# Mutating a minibinder against a Pithovirus lipocalin/cytosolic fatty-acid binding domain-containing protein

Target sequence: MSSVFLPSDYQGSWFEIGKYPVFYESFGPTCAYSVADYRYNRGEGGYINVLNTCYNQSGEAVNSILGIARPKNDLGQFKLHFFPESFAPYPTNPGDSSYNVLWTDYDNFSFVSDDDKRSFYVLSRKKDLSAQDYAFIRQKTVELGFNPSRLQYNFPPPPENPGVIGVR

Starting binder and first baseline: MDIVEEIREALKESKSKFGEREIFEVLRDLLFGADIPAQINRLPDGRVAVQASVYEDGKYTNYSLIITKVGDNEHEVEEV

Predicted structure:
């Protein structure tokens, strides 16, 4: 972010509303939706405890991964670590990754990418979003330099805004 | 910390005003509350697998557990 990131305000639960598709998302358990839970821990210069949970169509949790996001700076850029490393029978080490908060208002939305800007995630405090909320998501996505047409939503989106596209 | 006994105790005490708490909820609260890195998976047969890395005496010890519901508020926790 261009301003100081406030990890204490970022705490709590976030629904994954949408993301850029990734090449191998089809290789894991199928998630109807995902929730990230964050807790700020002030020890050792601060870090975020991360809990990512995958829910099926019935709303049942089928997978949870717990890890740590360590700040690289005070601008919302983190190194994300998941443990434990390999032990049988379950491969559980997704390894280190980058987690960069591009923009958040803390109370409604967060827009997240990696260092290479290959991923893009839209997080929301709420699961059930209005048409105005989706319009905001598309506009903010453009403002951040990303393509909203690439977003794959986890919940049925409203119809596209014909006024933005239909001026042609 | 004896993570196996902590899990057994948490599952034995798992209650809410709406009845017995779901296993995933109990495990998430315990492990996340204790800052324990882990992965929790629901197996196809309904059992729950836990893989956790517990920091003890200056090093991480890896645990792999299978949890089976055997009755109302009663579970078996098997280290594998």
């Amino acid at each position: 972010m261009s301003s100081v990131f406030l990890p204490s305000d970022y705490q709590g639960s976030w629904f994954e509303i949408g993301k850029y598709p990734v090449f191998y998302e089809s290789f894991g358990p199928t998630c109807a939706y995902s929730v990230a839970d964050y807790r700020y821990n002030r020890g050792e210069g601060g870090y975020i405890n991360v809990l990512n949970t995958c829910y099926n169509q019935s709303g049942e949790a089928v997978n949870s991964i717990l890890g740590i996001a360590r700040p690289k700076n005070d601008l919302g850029q983190f190194k994300l670590h998941f443990f434990p490393e390999s032990f049988a029978p379950y491969p559980t080490n997704p390894g280190d990754s980058s987690y960069n908060v591009l923009w958040t208002d803390y109370d409604n939305f967060s827009f997240v990418s990696d260092d290479d800007k290959r991923s893009f995630y839209v997080l929301s405090r709420k699961k059930d979003l209005s048409a105005q909320d989706y319009a905001f998501i598309r506009q903010k996505t453009v403002e951040l330099g990303f393509n909203p047409s690439r977003l794959q939503y986890n919940f049925p989106p409203p119809p596209e805004n014909p006024g933005v596209i239909g001026v042609r | 910390m004896d993570i196996v006994e902590e899990i057994r105790e948490a599952l034995k005490e798992s209650k809410s005003k709406f009845g017995e708490r779901e296993i995933f909820e109990v495990l998430r609260d315990l492990l996340f509350g204790a800052d324990i890195p882990a992965q929790i998976n629901r197996l196809p047969d309904g059992r729950v697998a836990v893989q956790a890395s517990v920091y003890e005496d200056g090093k991480y010890t890896n645990y792999s557990l299978i949890i089976t519901k055997v009755g109302d508020n009663e579970h078996e926790v098997e280290e594998v």

All structures and effects on binding here were computed predictions, not measurements.

## F to T at position 32, A to I at 38, I to K at 40

In the binder's second helix, F32 rested against target D37, R39, N49, V50, L51 and L66. In its first strand, A38 and I40 paired with the backbone of target L66 and S64. With these mutations, predicted binding was far lower. No reliable placement emerged, perhaps because both the helix and strand contacts were disturbed.

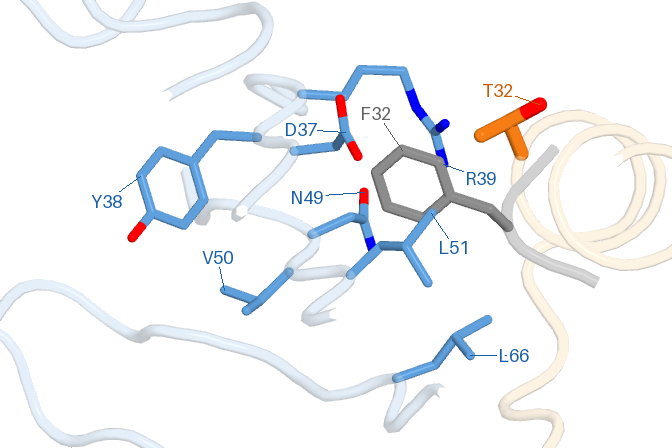
F to T at 32, overlaid on the earlier pose near target R39, N49 and L66, with the old side chain gray, the new orange and target residues blue. These views use one predicted model apiece and draw its polar contacts as dashes; some don't hold up in repeat predictions, and the text doesn't count them.

## P to I at position 37

The binder's loop residue P37 lay against target F83. The mutation was a predicted gain for binding and entered the baseline. I37 reached target I68 and F82 as well, probably filling this hydrophobic patch better. Binder D35 traded its salt bridge to target R39 for contact with Y47.

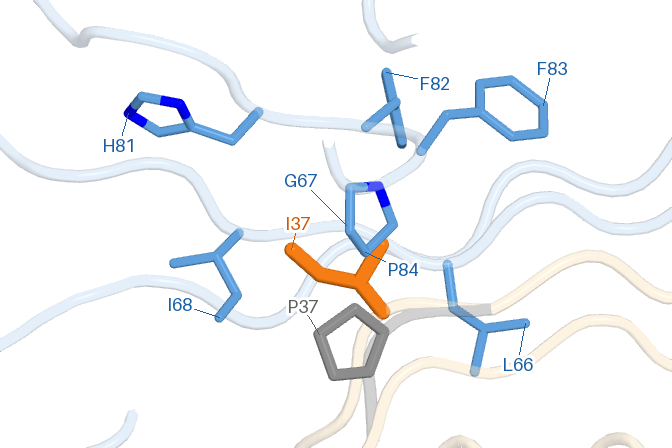
P to I at 37, beside target I68, F82 and F83.

## S to A at position 14

S14, in the binder's first helix, had no lasting target contact. In predicted binding, the variant matched the baseline and was not kept. A14 also lay outside the interface.

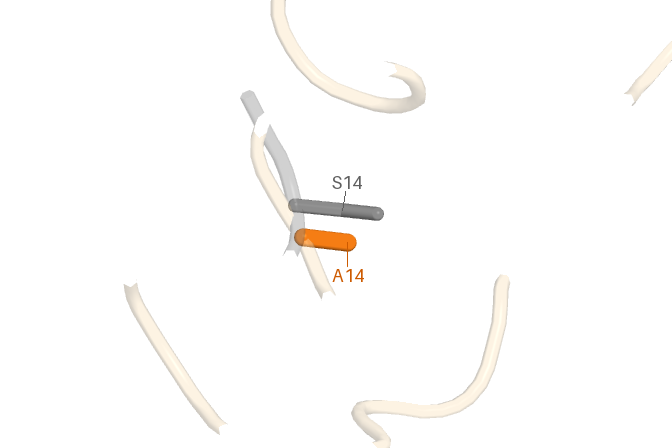
S to A at 14, with no target residue close enough to draw.

## E to K at position 5, G to D at 33, S to K at 53

Binder E5 (first helix) and S53 (second strand) made no persistent contact, while G33 (second helix) grazed target R39. The variant was predicted to engage the target much less tightly than the baseline. D33's backbone bonded to target N49 and K53 met F83, but binder D35 lost its hydrogen bonds to Y47 and N49, a possible cause.

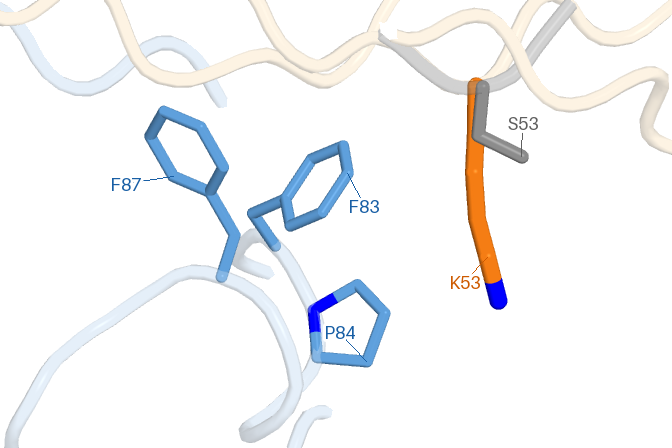
S to K at 53, near target F83, P84 and F87.

## G to D at position 33

This trial changed only binder G33, at the fringe of target R39. The variant was a far worse predicted binder than the baseline. D33 formed no salt bridge, and binder D35 again let go of target Y47 and N49, suggesting that the neighboring loop was disturbed.

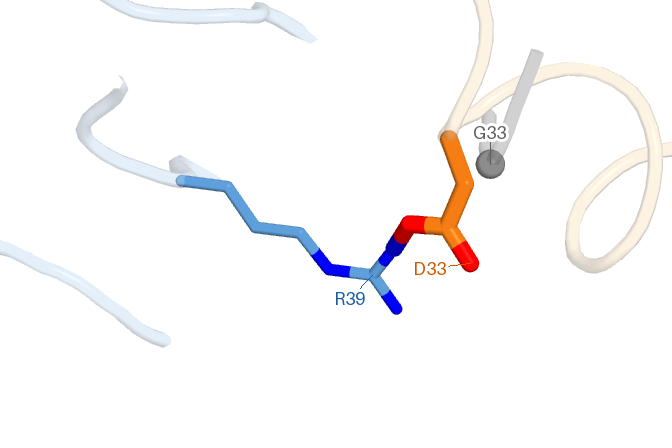
G to D at 33, near target R39.

## R to F at position 28, F to Y at 32, N to M at 62

Binder R28, in the second helix, touched target L51 and hydrogen-bonded to Y55. F32 occupied its broad site, and N62, in the third strand, met target F87. For this set, predicted binding was much lower. The binder shifted: F28 lay on target R39, L51 and L66, Y32 kept only R39 and N49, and M62 stayed on F87. Two aromatics may have competed for one site.

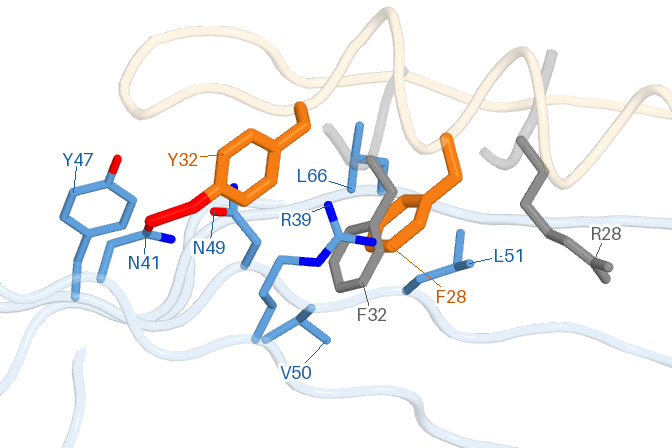
F to Y at 32 and R to F at 28, near target R39, N49, L51 and L66.

## F to L at position 32

Binder F32 spanned the target's strands from D37 to L66. Leucine was a predicted loss for binding. It touched only target R39 and N49, so hydrophobicity without the ring's reach was apparently insufficient.

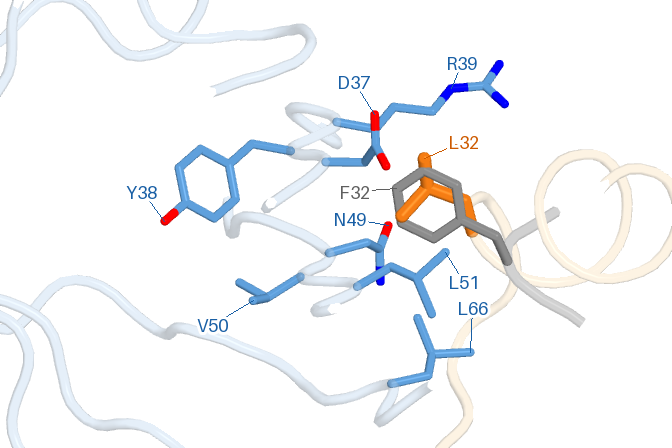
F to L at 32, among target R39, N49, L51 and L66.

## F to E at position 32

The same binder ring covered nonpolar target V50, L51 and L66 beside charged R39. In predicted binding, glutamate greatly underperformed the baseline. E32 formed a salt bridge with target R39, but the binder moved, bringing its own R28 near that like charge. The ion pair probably could not replace the lost packing.

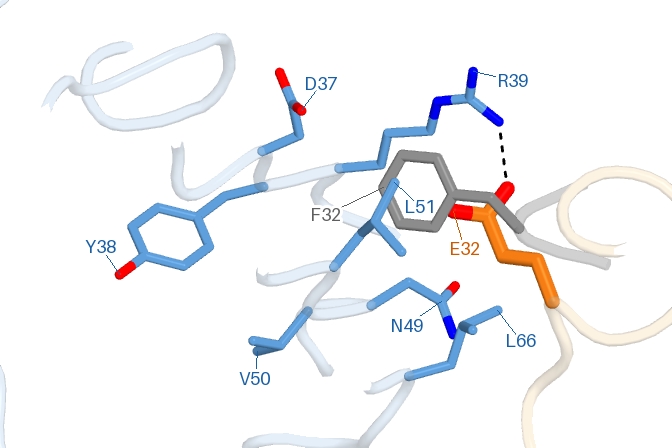
F to E at 32, among target R39, N49, L51 and L66.

## F to M at position 24, F to E at 32, Q to P at 51

Alongside F32, the binder's second helix laid F24 across target A61 through S64, while Q51, in the second strand, touched target F87 and Y90. The variant was expected to engage far less tightly than the baseline and had no dependable placement. Glutamate had already been damaging alone, and proline may additionally have disrupted the strand.

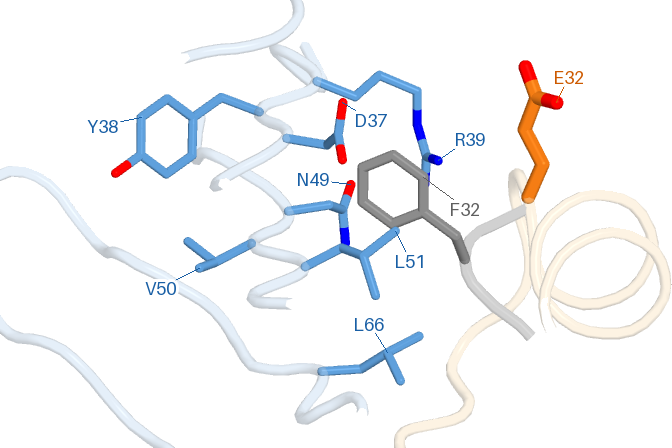
F to E at 32, overlaid on the earlier pose near target R39, N49 and L66.

## D to I at position 35

The binder's loop residue D35 hydrogen-bonded to target Y47 and N49. The variant was a worse predicted binder than the baseline. I35 still leaned on Y47 but lost the bonds, suggesting that this spot preferred a polar partner.

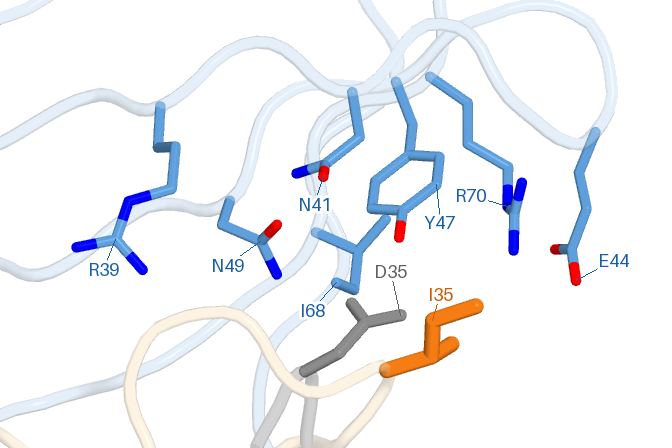
D to I at 35, near target R39, Y47 and N49.

## A to S at position 38

Binder A38 paired with the backbone of target L66 and nestled against that residue. For serine, predicted binding was far lower. S38 kept both interactions, although binder F32 lost target L66 and D35 lost Y47. A hydroxyl may have suited this nonpolar spot poorly, but the contacts did not fully explain so large a drop.

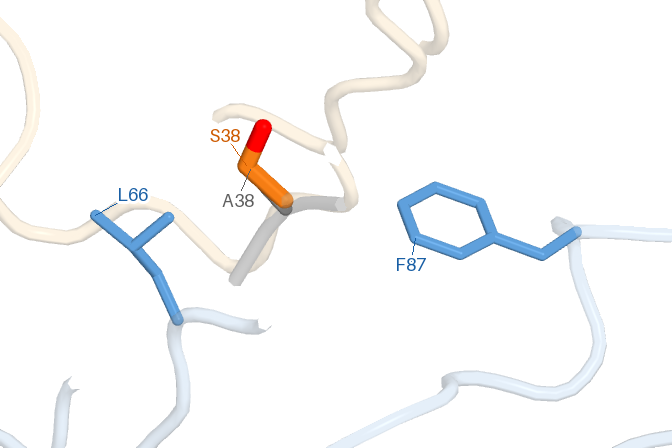
A to S at 38, near target L66 and F87.

## G to D at position 33, A to L at 34, S to K at 53

Binder G33 skimmed target R39, while A34, ending the second helix, and S53 had no lasting contact. The set was a predicted gain for binding, and all three mutations joined the baseline. None made a firm contact, but binder D35 regained its salt bridge to target R39 while keeping its bonds to Y47 and N49. Leucine may have helped the loop accommodate the previously harmful D33, though it was never tested alone.

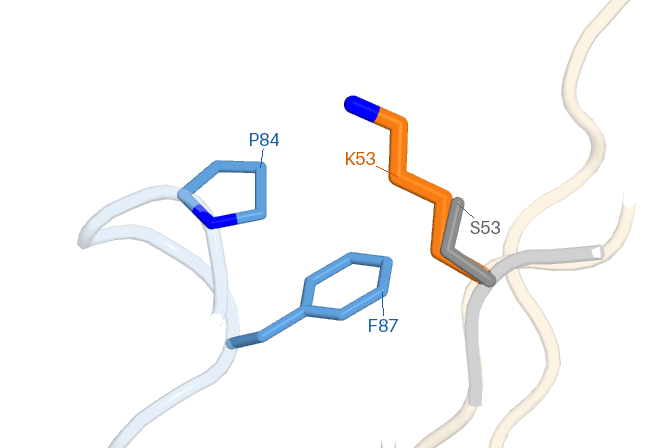
S to K at 53, near target P84 and F87.

## F to Y at position 24, R to Q at 28, F to Y at 32

Along the binder's helix, F24 covered target A61 through S64, R28 touched L51, S64 and Y55, and F32 reached from R39 to L66. In predicted binding, the set matched the baseline and was not adopted. Both tyrosines kept most of the packing and added hydrogen bonds, and Q28 bonded to target S64. These gains may have been offset by the loss of the Y55 bond and binder D35's salt bridge.

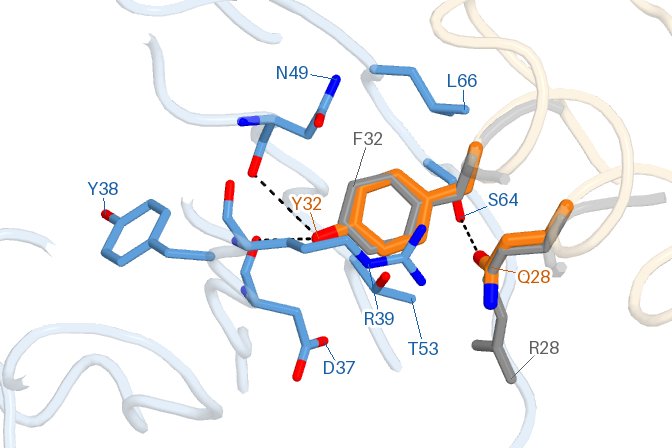
F to Y at 32 and R to Q at 28, near target R39, N49, S64 and L66.

## I to V at position 37

Binder I37 sat against target I68, F82 and F83. The variant was predicted to engage about as tightly as the baseline, which stayed. V37 reached the same residues, so the smaller branched side chain apparently sufficed.

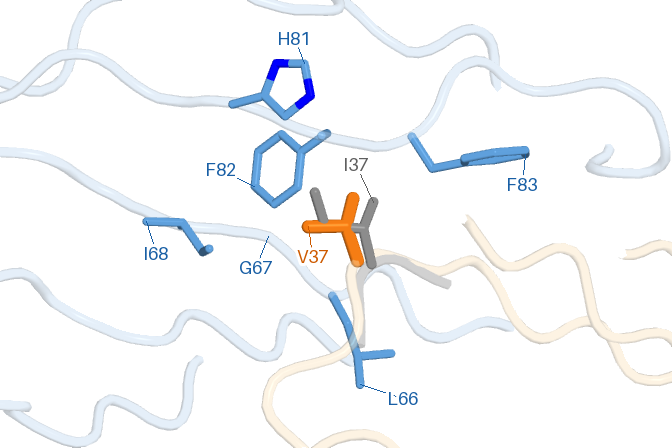
I to V at 37, beside target I68, F82 and F83.

## R to Q at position 42

R42, in the binder's first strand, formed a salt bridge with target E60 and bonded to the backbone of A61 and V62. The variant was about as good a predicted binder as the baseline and was not kept. Q42 lost E60 and A61, kept V62 and gained a backbone bond to target Y90. Strand pairing probably mattered more than charge.

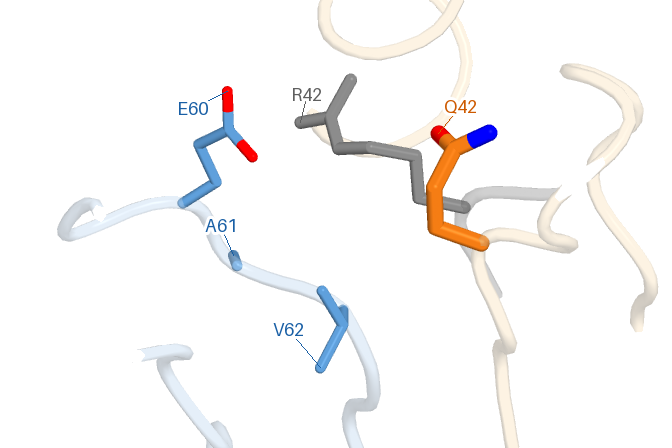
R to Q at 42, beside target E60, A61 and V62.

## L to H at position 31, A to T at 38, N to D at 62

Binder L31, in the second helix, brushed target L66, A38 paired with its backbone, and N62 no longer had a lasting contact. For this set, predicted binding was much lower. The binder slipped: H31 lay on target L66, T38 left it for F83, and D62 found no partner. Broken strand pairing was a plausible cause, though no mutation was isolated.

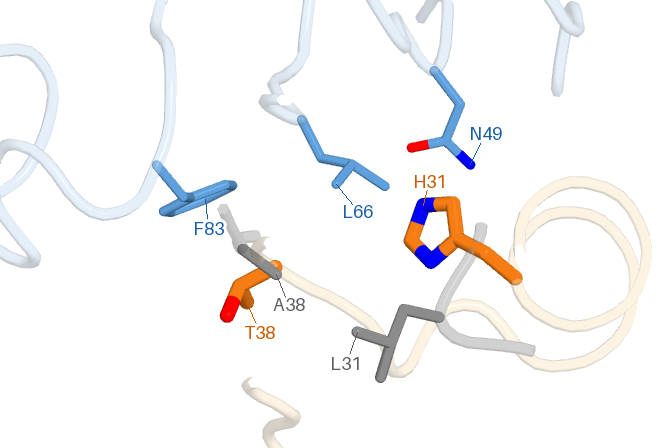
A to T at 38 and L to H at 31, near target N49, L66 and F83.

## D to H at position 35

Binder D35 now held target R39 by a salt bridge and Y47 and N49 by hydrogen bonds. Histidine was predicted to be binding-neutral and was not adopted. H35 kept the Y47 bond and rested on N49, while binder K53 gained a salt bridge to target E85. Unlike isoleucine, histidine could still hydrogen-bond, which may explain the tolerance.

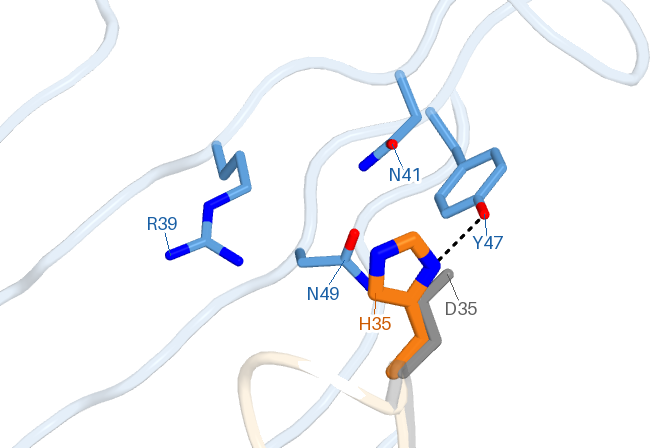
D to H at 35, near target R39, Y47 and N49.

## The final design

The best design carried G to D at position 33, A to L at 34, P to I at 37 and S to K at 53. Its interface was confidently modelled, and its predicted binding was far better than at the start.

Final sequence: MDIVEEIREALKESKSKFGEREIFEVLRDLLFDLDIIAQINRLPDGRVAVQAKVYEDGKYTNYSLIITKVGDNEHEVEEV

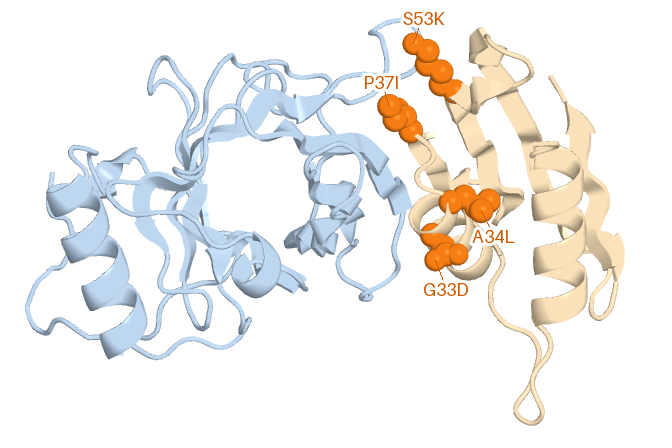
The final complex, with the target pale blue, the binder pale orange and side chains that differ from the start as orange spheres.

## What the predictions favored

The predictions favored a binder strand, positions 38 to 42, paired with target V62 through L66, and a helix laying aromatics at 24 and 32 on the target's strands. Position 32 preferred phenylalanine to leucine or glutamate, with tyrosine tolerated in one combination. Position 37 favored a branched hydrophobic residue against target I68, F82 and F83, and position 35 a hydrogen-bonding partner for Y47. Position 38 did best as alanine, while 42 needed no charge.

The changes to avoid were removing the ring at 32, making 35 nonpolar, making 38 polar, and introducing aspartate at 33 without its companion mutations.